Nanobody design against ribosomal protein bL9

The target is large ribosomal subunit protein bL9 from the Patescibacteria group.

Target sequence: MKVIMLADVKKVGQRGTLITVADGYAQNVLIPKKLALPATAENVRSFEKRNQSAKDKVAMDATLAKKALAEIDGKVIEIQAKANEKGTLFESIHAKQVAQAILKQFKMSVPEDSILIVDGPIKKLGSHRVEVKIQSAFAELTVSLTGVN

Starting nanobody, numbered sequentially along the chain: QVQLVESGGGSVQAGGSLRLSCAASGKTLNIAYMGWFRQAPGKEREGVAALNTIKGTTYYADSVKGRFTVSLDNAKNTVYLQMNSLKPEDTALYYCAATNNLLARVFPPSSYDYWGQGTQVTVSA

Co-folded model of the target and the binder:
Amino acid sequence: MKVIMLADVKKVGQRGTLITVADGYAQNVLIPKKLALPATAENVRSFEKRNQSAKDKVAMDATLAKKALAEIDGKVIEIQAKANEKGTLFESIHAKQVAQAILKQFKMSVPEDSILIVDGPIKKLGSHRVEVKIQSAFAELTVSLTGVN
Amino acid sequence: QVQLVESGGGSVQAGGSLRLSCAASGKTLNIAYMGWFRQAPGKEREGVAALNTIKGTTYYADSVKGRFTVSLDNAKNTVYLQMNSLKPEDTALYYCAATNNLLARVFPPSSYDYWGQGTQVTVSA
């Protein structure tokens, strides 16, 4: 049975995604607990309408995104993280930490989902490529990770 | 996981037509949006057309409205892009993309999780 996830459920799916699950699990667990809806055209339409204001805001920001990303393209972001003696991080750096660093260092708020860490999760000190894409706007940045204790 | 394979690219004179195909395999039942993107040399990848697989709603960039039509064949897990009245400006590498996320914005490339390798379309004057 195909369902729309209404909330994040571990090992099942993230809010807003379509997934296929066993009919009994959907009908007896997810739907009664309001964790999912059947993925009918009507339910998809209603779900998307409730999220339309976020889509409208993003469309209005597209022109601003081109200008903003041009200003940070080719820039370096400094992040300090705890690492062992081989330079391996104790906690990986993900898009959230990159977004926070961009906000702090460039006064620019970018969505986490617009950030791609090119070579996968950052697990070591040094320089790492990241990309920021918002609609047709693009920037390539370098994350410079330095160790702290 | 979803694999996407484009086909149908080629060379055509201005005013001509081409039909692109994108065959999907893997966990295709979970696809919410399928989209077509293009990238011309020296330019950024841009959204061209997209389709919601549940509602059937189609979306088009302004530059292609009235000329391009996106459609889905559920039995074949294949999305098509019919391109009519082609212009030299339509010359690009065309990509198919997919996501399972209903909260995704339709045209940003970052909204899509799965990508094909691309198929070249060349339109001569």
């Amino acid at each position: 049975m195909k369902v729309i996830m209404l909330a994040d459920v571990k090992k099942v799916g993230q809010r807003g995604t379509l997934i296929t699950v066993a009919d009994g699990y959907a009908q007896n667990v997810l739907i009664p607990k309001k964790l999912a809806l059947p993925a009918t055209a009507e339910n998809v339409r209603s779900f998307e309408k409730r999220n339309q204001s976020a889509k409208d805001k993003v469309a209005m920001d597209a022109t601003l995104a081109k200008k903003a990303l041009a200003e940070i393209d080719g820039k370096v972001i400094e992040i300090q993280a705890k690492a062992n003696e081989k330079g391996t991080l104790f906690e990986s750096i993900h898009a959230k930490q990159v977004a926070q660093a961009i906000l702090k260092q460039f006064k620019m708020s970018v969505p986490e989902d617009s950030i791609l860490i090119v070579d996968g999760p950052i697990k070591k000190l040094g320089s790492h490529r990241v990309e920021v894409k918002i609609q047709s706007a693009f920037a390539e940045l370098t994350v410079s990770l330095t160790g702290v204790n | 996981q979803v694999q996407l394979v484009e086909s149908g690219g080629g060379s055509v004179q201005a005013g001509g037509s081409l039909r692109l195909s994108c065959a999907a395999s893997g966990k295709t039942l979970n696809i919410a949006y399928m989209g077509w993107f293009r990238q011309a040399p020296g330019k950024e990848r841009e959204g061209v057309a997209a389709l919601n697989t549940i509602k059937g709603t189609t979306y088009y960039a302004d530059s292609v409205k009235g000329r391009f039509t996106v459609s889905l064949d559920n039995a074949k897990n294949t999305v098509y892009l019919q391109m009519n009245s082609l212009k030299p400006e339509d010359t690009a590498l065309y990509y198919c993309a997919a996501t399972n996320n209903l909260l995704a914005r339709v045209f940003p490339p970052s909204s899509y999780d799965y990508w094909g390798q691309g198929t070249q379309v060349t339109v001569s004057a």

All structures and binding outcomes described here come from computation, and none from measurement.

The starting nanobody is the first template, and the first design makes N101->E + P108->Y in its CDR3 loop. N101 rests against the target's T17, while P108 has no lasting contact. Predicted binding is reduced, and the binder has no reliably modelled position on the target. Either change could be responsible, and neither is kept.

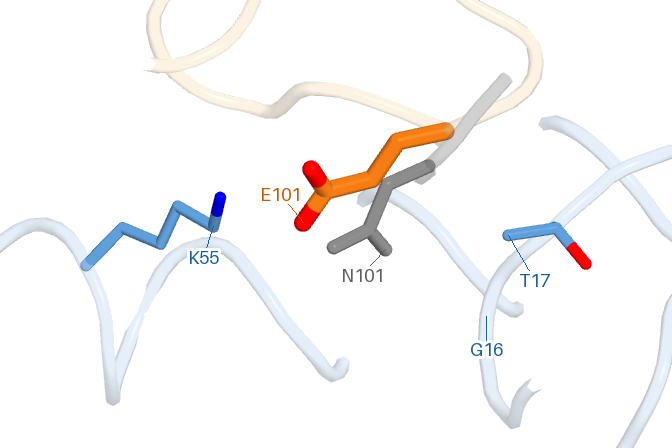
N101->E near target G16, T17 and K55, with the old side chain gray, the new one orange and target residues blue. Throughout, dashed lines are the polar contacts of just the one model drawn; the discussion ignores those that don't recur across predictions.

I54->Y alters a CDR2 residue that lies against the target's K2, L18 and V44. Predicted binding is essentially unchanged, so the template stands. Tyrosine keeps L18 and V44 but leaves K2. Binder L102 reaches target E48, while binder N30, A32 and K55 each give up a contact. The ring seems to fit at some cost to its neighbors.

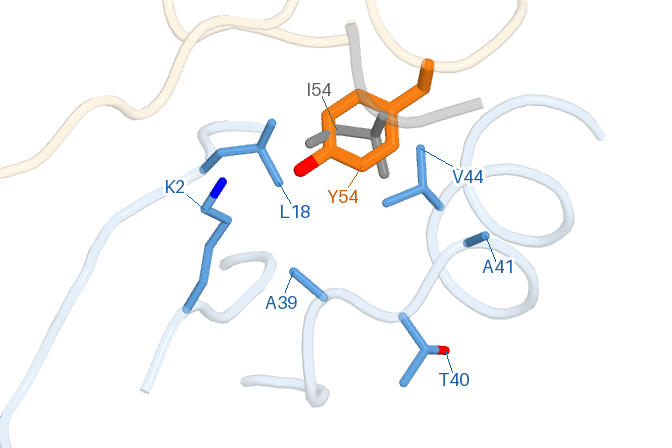
I54->Y among target K2, L18, A39, T40, A41 and V44.

In CDR1, A32->Y enlarges a small side chain that touches target L18. The predicted effect is neutral, and alanine stays. The tyrosine extends to target V44 and E48, hydrogen bonding with the latter, and binder L102 adds packing against target G16. Extra contacts need not add stability, perhaps because burying polar groups costs their bonds to water.

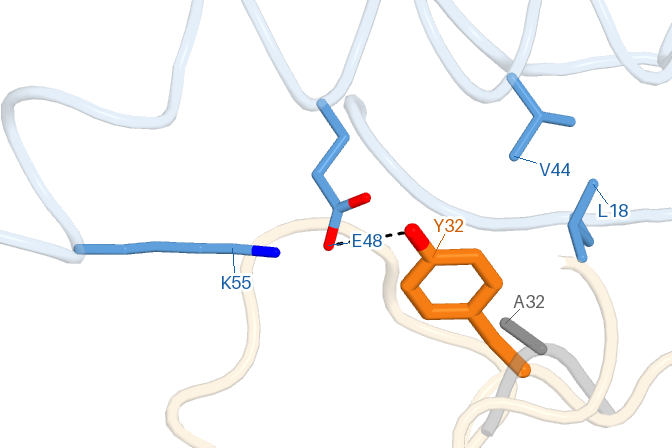
A32->Y with target L18, V44, E48 and K55.

I54->V shortens the side chain that meets target K2, L18 and V44. Computed binding holds about level, and I54 is retained. Valine reaches only V44, and binder L102 again picks up target E48. Isoleucine, tyrosine and valine all touch V44, which suggests that covering it matters more than exact size.

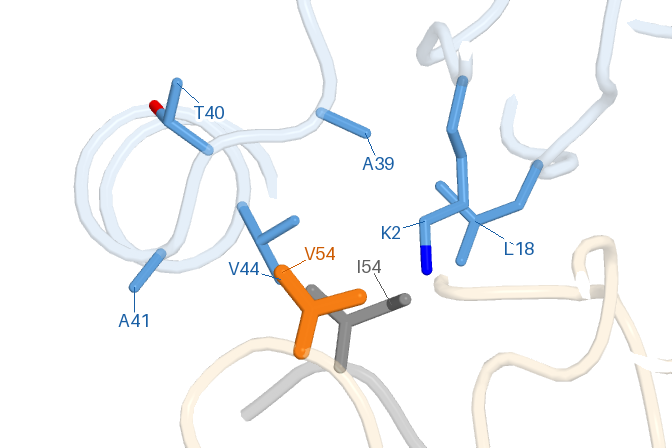
I54->V beside target K2, L18, A39, T40, A41 and V44.

I31->K puts a charge on a CDR1 residue that only grazes target L18. Predicted binding stays much the same, as does the template. Lysine is equally peripheral, probably leaving its charge in water. The backbone hydrogen bond from binder L29 to target K2 disappears without evident cost.

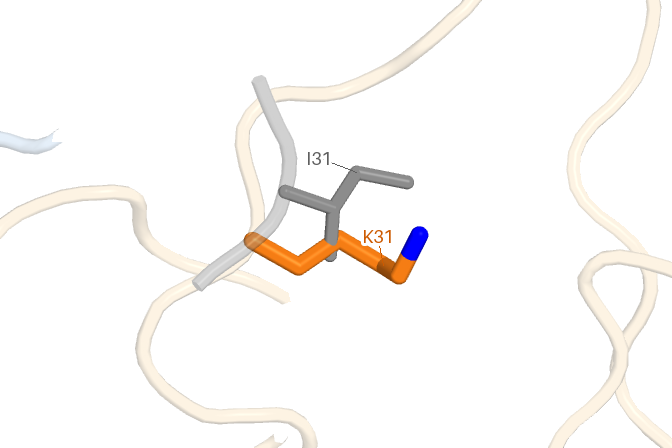
I31->K, with no target residue near enough to draw.

The next design is Y33->R + P108->L. In CDR1, Y33 hydrogen bonds to target E48, whereas P108 makes no steady contact. Computed binding goes down, no dependable pose emerges, and the pair is dropped. Arginine might seem a natural partner for glutamate, but it may be unable to replace the ring's shape. The change at 108 prevents a firm verdict.

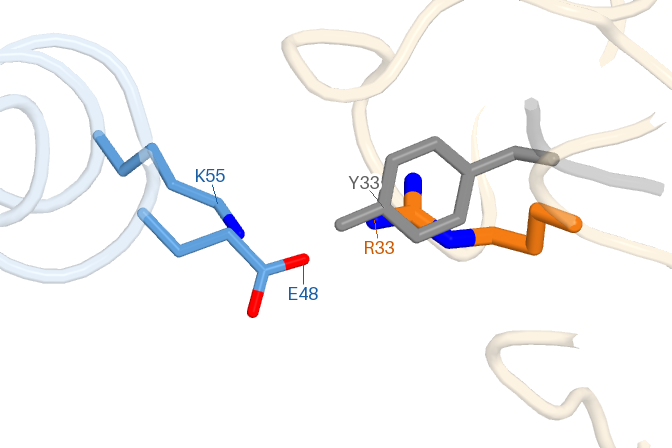
Y33->R with target E48 and K55.

Y33->K + R105->Q replaces the same hydrogen-bonding tyrosine along with a CDR3 arginine that leans on target V58. The predicted effect is negative, again without a trustworthy pose, and both changes are discarded. Two designs with a positive charge at 33 have now lost ground, which hints that tyrosine matters there, though neither tests it alone.

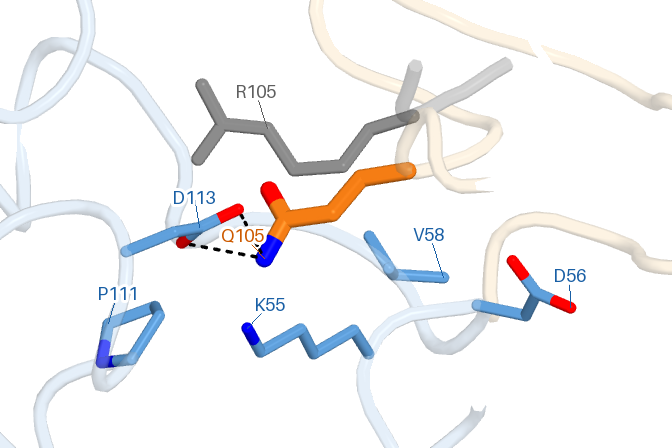
R105->Q with the target's K55, D56, V58, P111 and D113.

K55->T changes the binder's CDR2 lysine, which packs against target V44 and R45 and forms a salt bridge with target E48. Predicted binding is improved, and this becomes the template. Threonine gives up the salt bridge but keeps the packing, and binder L103 gains contact with target R15. Exposed salt bridges are often worth little, and a short, neutral side chain may sit more comfortably beside the positive R45.

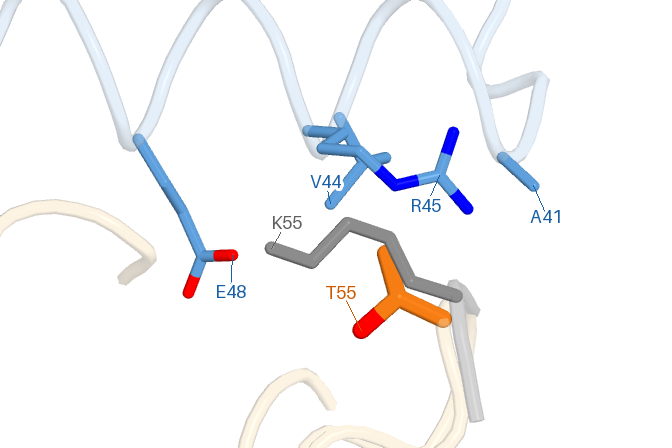
Binder K55->T against target A41, V44, R45 and E48.

L29->F + L102->I follows. In CDR1, L29 hydrogen bonds through its backbone to target K2. In CDR3, L102 nestles among target I4, L18, V44 and F47, with a backbone hydrogen bond to G16. The pair is predicted to destabilize the complex and is set aside. F29 only brushes target K2 and T20. I102 keeps I4, L18 and the G16 bond, but trades V44 and F47 for E48. Binder N30 also loses target L18, and L103 loses R15. Isoleucine branches nearer the backbone and may fill this hydrophobic patch less well, although F29 could share the blame.

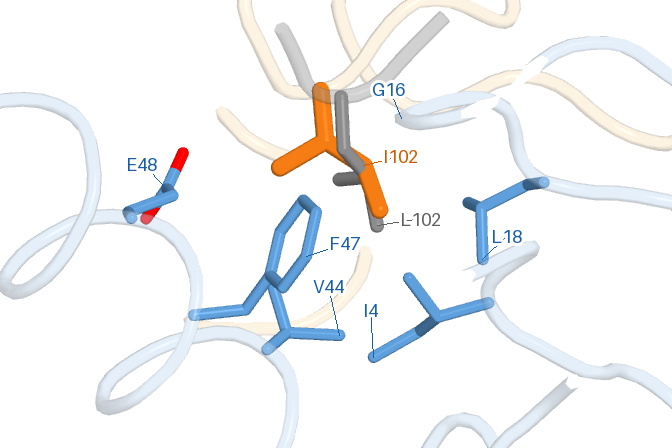
L102->I among target I4, G16, L18, V44, F47 and E48.

A104->I + P108->V alters two CDR3 residues: A104 skims the target's K55, and P108 has no regular partner. Computed binding goes up, and both changes join the template. I104 still hardly meets the target, but V108 now packs against target A59, and binder T55 reaches A41. Binder N100 loses a hydrogen bond to the backbone of target L18, and L103 lets go of R15. New hydrophobic contact, or a loop freed from proline's constraint, could explain the gain, which cannot be assigned to either change alone.

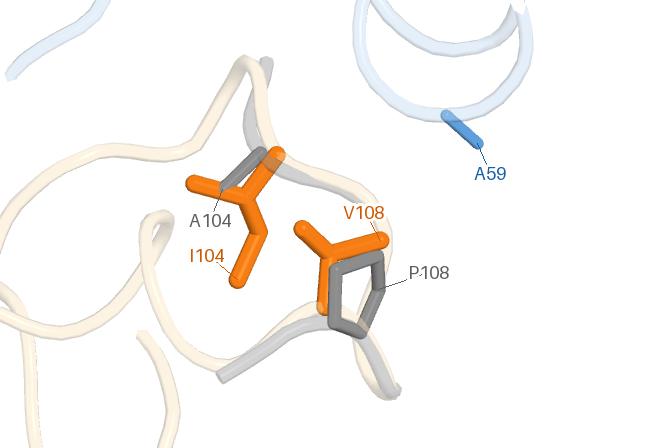
A104->I + P108->V near target A59, with the old binder laid onto the new pose.

D113->A removes a negative charge from a CDR3 position with no persistent target contact. Predicted binding is about the same, and D113 stays. Alanine makes no steady contact either, so the position probably contributes little to the interface.

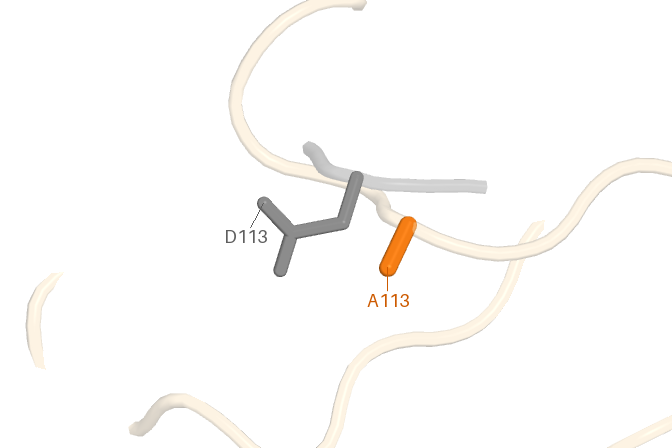
Binder D113->A, with no target residue within drawing range.

L103->S + R105->F also falls in CDR3. In the current template, L103 lies against target G16, F47, N51 and K55, while R105 forms a salt bridge with target D56 and touches A59. Predicted binding is reduced, so the template stands. The binder shifts, S103 makes only glancing contact, and F105 rests on target V58, although binder N100 recovers its bond to the L18 backbone. Losing leucine's hydrophobic bulk is a plausible cause, but the ring at 105 may also contribute.

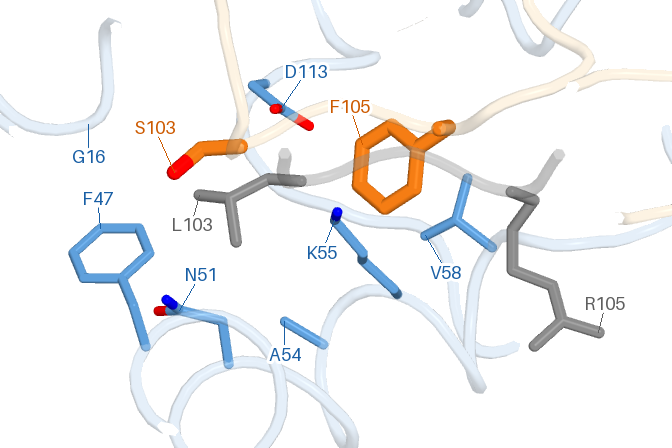
L103->S + R105->F with the target's G16, F47, N51, A54, K55, V58 and D113.

R105->N changes only the arginine that pairs with target D56 and touches A59. The predicted effect is positive, and N105 enters the template. Asparagine gives up the salt bridge and packs against target V58 and A59. Binder V108 also reaches V58, and N100 regains its bond to the backbone of target L18. A compact side chain probably lets the loop settle closer to this helix.

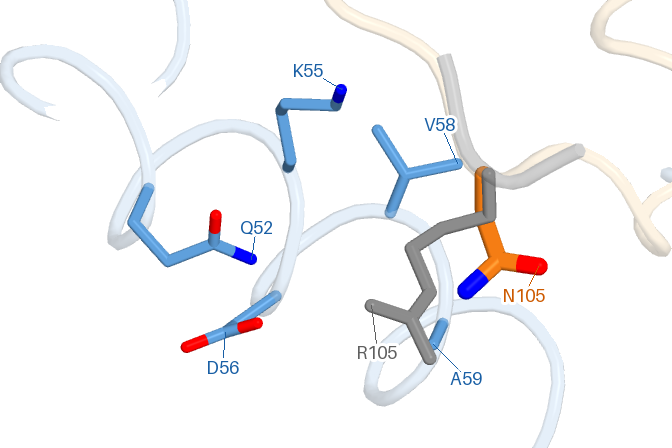
R105->N beside target Q52, K55, D56, V58 and A59.

N101->F places an aromatic ring where asparagine rests on target T17. Computed binding goes down sharply, and the change is not kept. Phenylalanine still touches T17, but the binder moves. Its N30 and N100 lose contacts with target L18, and its Y33 loses a hydrogen bond that the template makes to target K55. Position 101 lies between residues that bond to the target's backbone, so a disturbance here may spread widely.

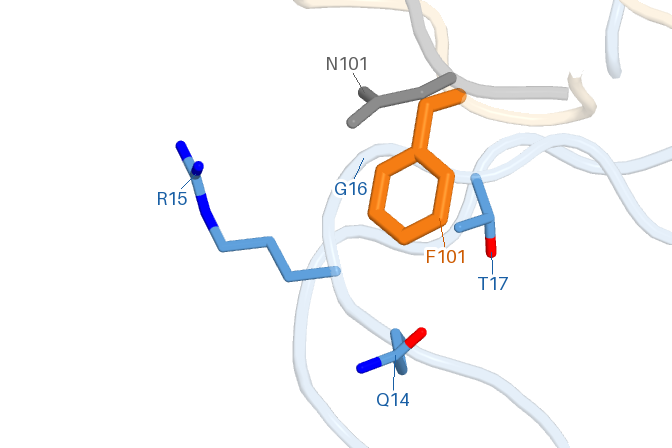
N101->F near target Q14, R15, G16 and T17.

S110->T adds a methyl group to a CDR3 serine that touches target Q135. There is no clear predicted effect, and serine remains. Threonine makes the same contact, so either small hydroxyl side chain seems adequate.

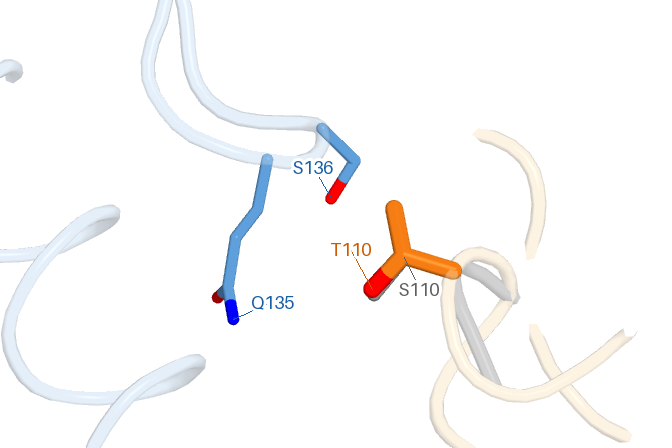
S110->T with target Q135 and S136.

With I31->W, a large ring system replaces the isoleucine that just brushes target L18. Predicted binding is practically unchanged, and the template keeps I31. Tryptophan engages no more than isoleucine or lysine, suggesting that this side chain points mostly away from the target.

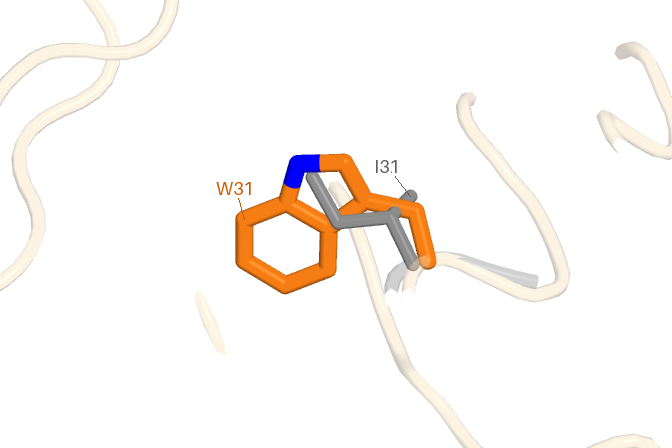
I31->W, with no target residue close enough to show.

L29->I + L102->F changes the leucine whose backbone bonds to target K2 and the one now surrounded by target I4, L18, V44, F47 and E48. Computed binding stays roughly level, and neither change is adopted. I29 scarcely reaches K2. F102 loses F47 but keeps the other partners and the backbone bond to target G16, while binder A32 and N100 lose contacts with L18. The patch appears to accept a ring. Unlike I102, F102 still covers V44, though the differing changes at 29 blur that comparison.

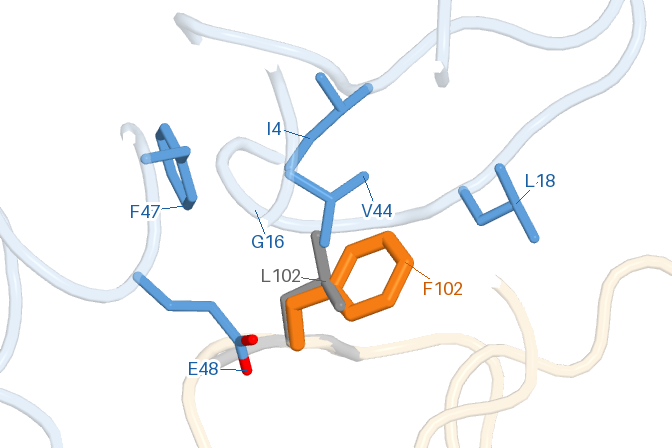
L102->F among target I4, G16, L18, V44, F47 and E48.

N101->T swaps the asparagine on target T17 for a polar residue of similar size. It is predicted to destabilize the complex strongly, and N101 stays. Threonine only grazes target G16 and T17. Binder L103 gains a backbone hydrogen bond to target E48 but leaves G16, Y33 loses its bond to target K55, and T55 loses target A41. Since threonine and phenylalanine both fare so poorly, bulk alone cannot be the reason. Asparagine may support a particular loop shape, which the contacts alone do not establish.

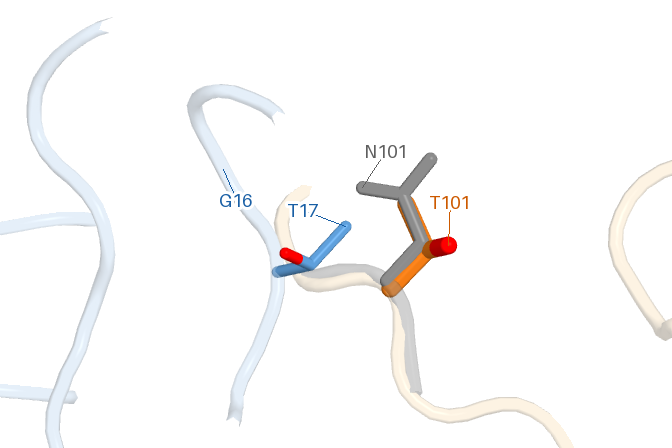
N101->T beside target G16 and T17.

The best design overall carries K55->T + A104->I + R105->N + P108->V. Its predicted binding is greatly improved over the start, and its interface is modelled with moderate confidence.

Final sequence: QVQLVESGGGSVQAGGSLRLSCAASGKTLNIAYMGWFRQAPGKEREGVAALNTITGTTYYADSVKGRFTVSLDNAKNTVYLQMNSLKPEDTALYYCAATNNLLINVFVPSSYDYWGQGTQVTVSA

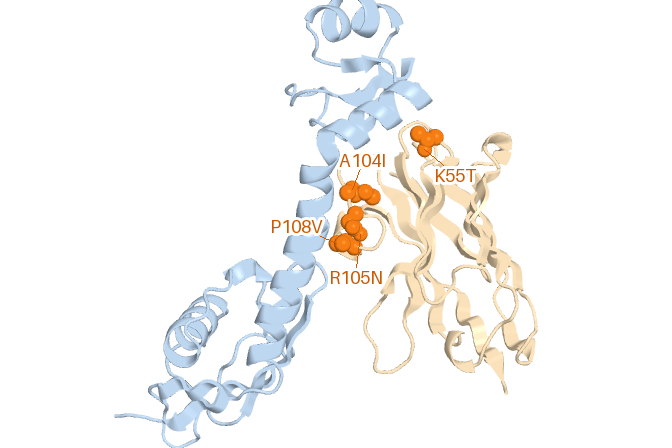
The whole final complex, target pale blue and binder pale orange, with side chains that differ from the start as orange spheres.

The predictions favor a binder that lays CDR3 along target G16 to L18, with backbone hydrogen bonds from N100 and L102 and an asparagine between them at 101. They favor a sizeable hydrophobic residue at 102, such as leucine, in the patch formed by target I4, L18, V44 and F47, and probably leucine at 103 against target F47 and N51. In CDR1, N30 hydrogen bonds to target T20, and Y33 to target E48 and K55, though neither is tested alone. Binder position 54 covers target V44 and accepts varied hydrophobic side chains.

On the target's helices, compact neutral residues do better in the predictions than long positive ones, even at the price of a salt bridge: threonine at binder 55 against target A41, V44 and R45, and asparagine at 105 against target V58 and A59. Valine at 108, introduced together with I104, extends that packing to target A62.

The predictions argue most strongly against replacing N101. On the weaker evidence of paired changes, they also discourage a positive charge at 33, isoleucine at 102 and serine at 103. The changes tried at binder 31, 32, 110 and 113 offer no clear predicted gain.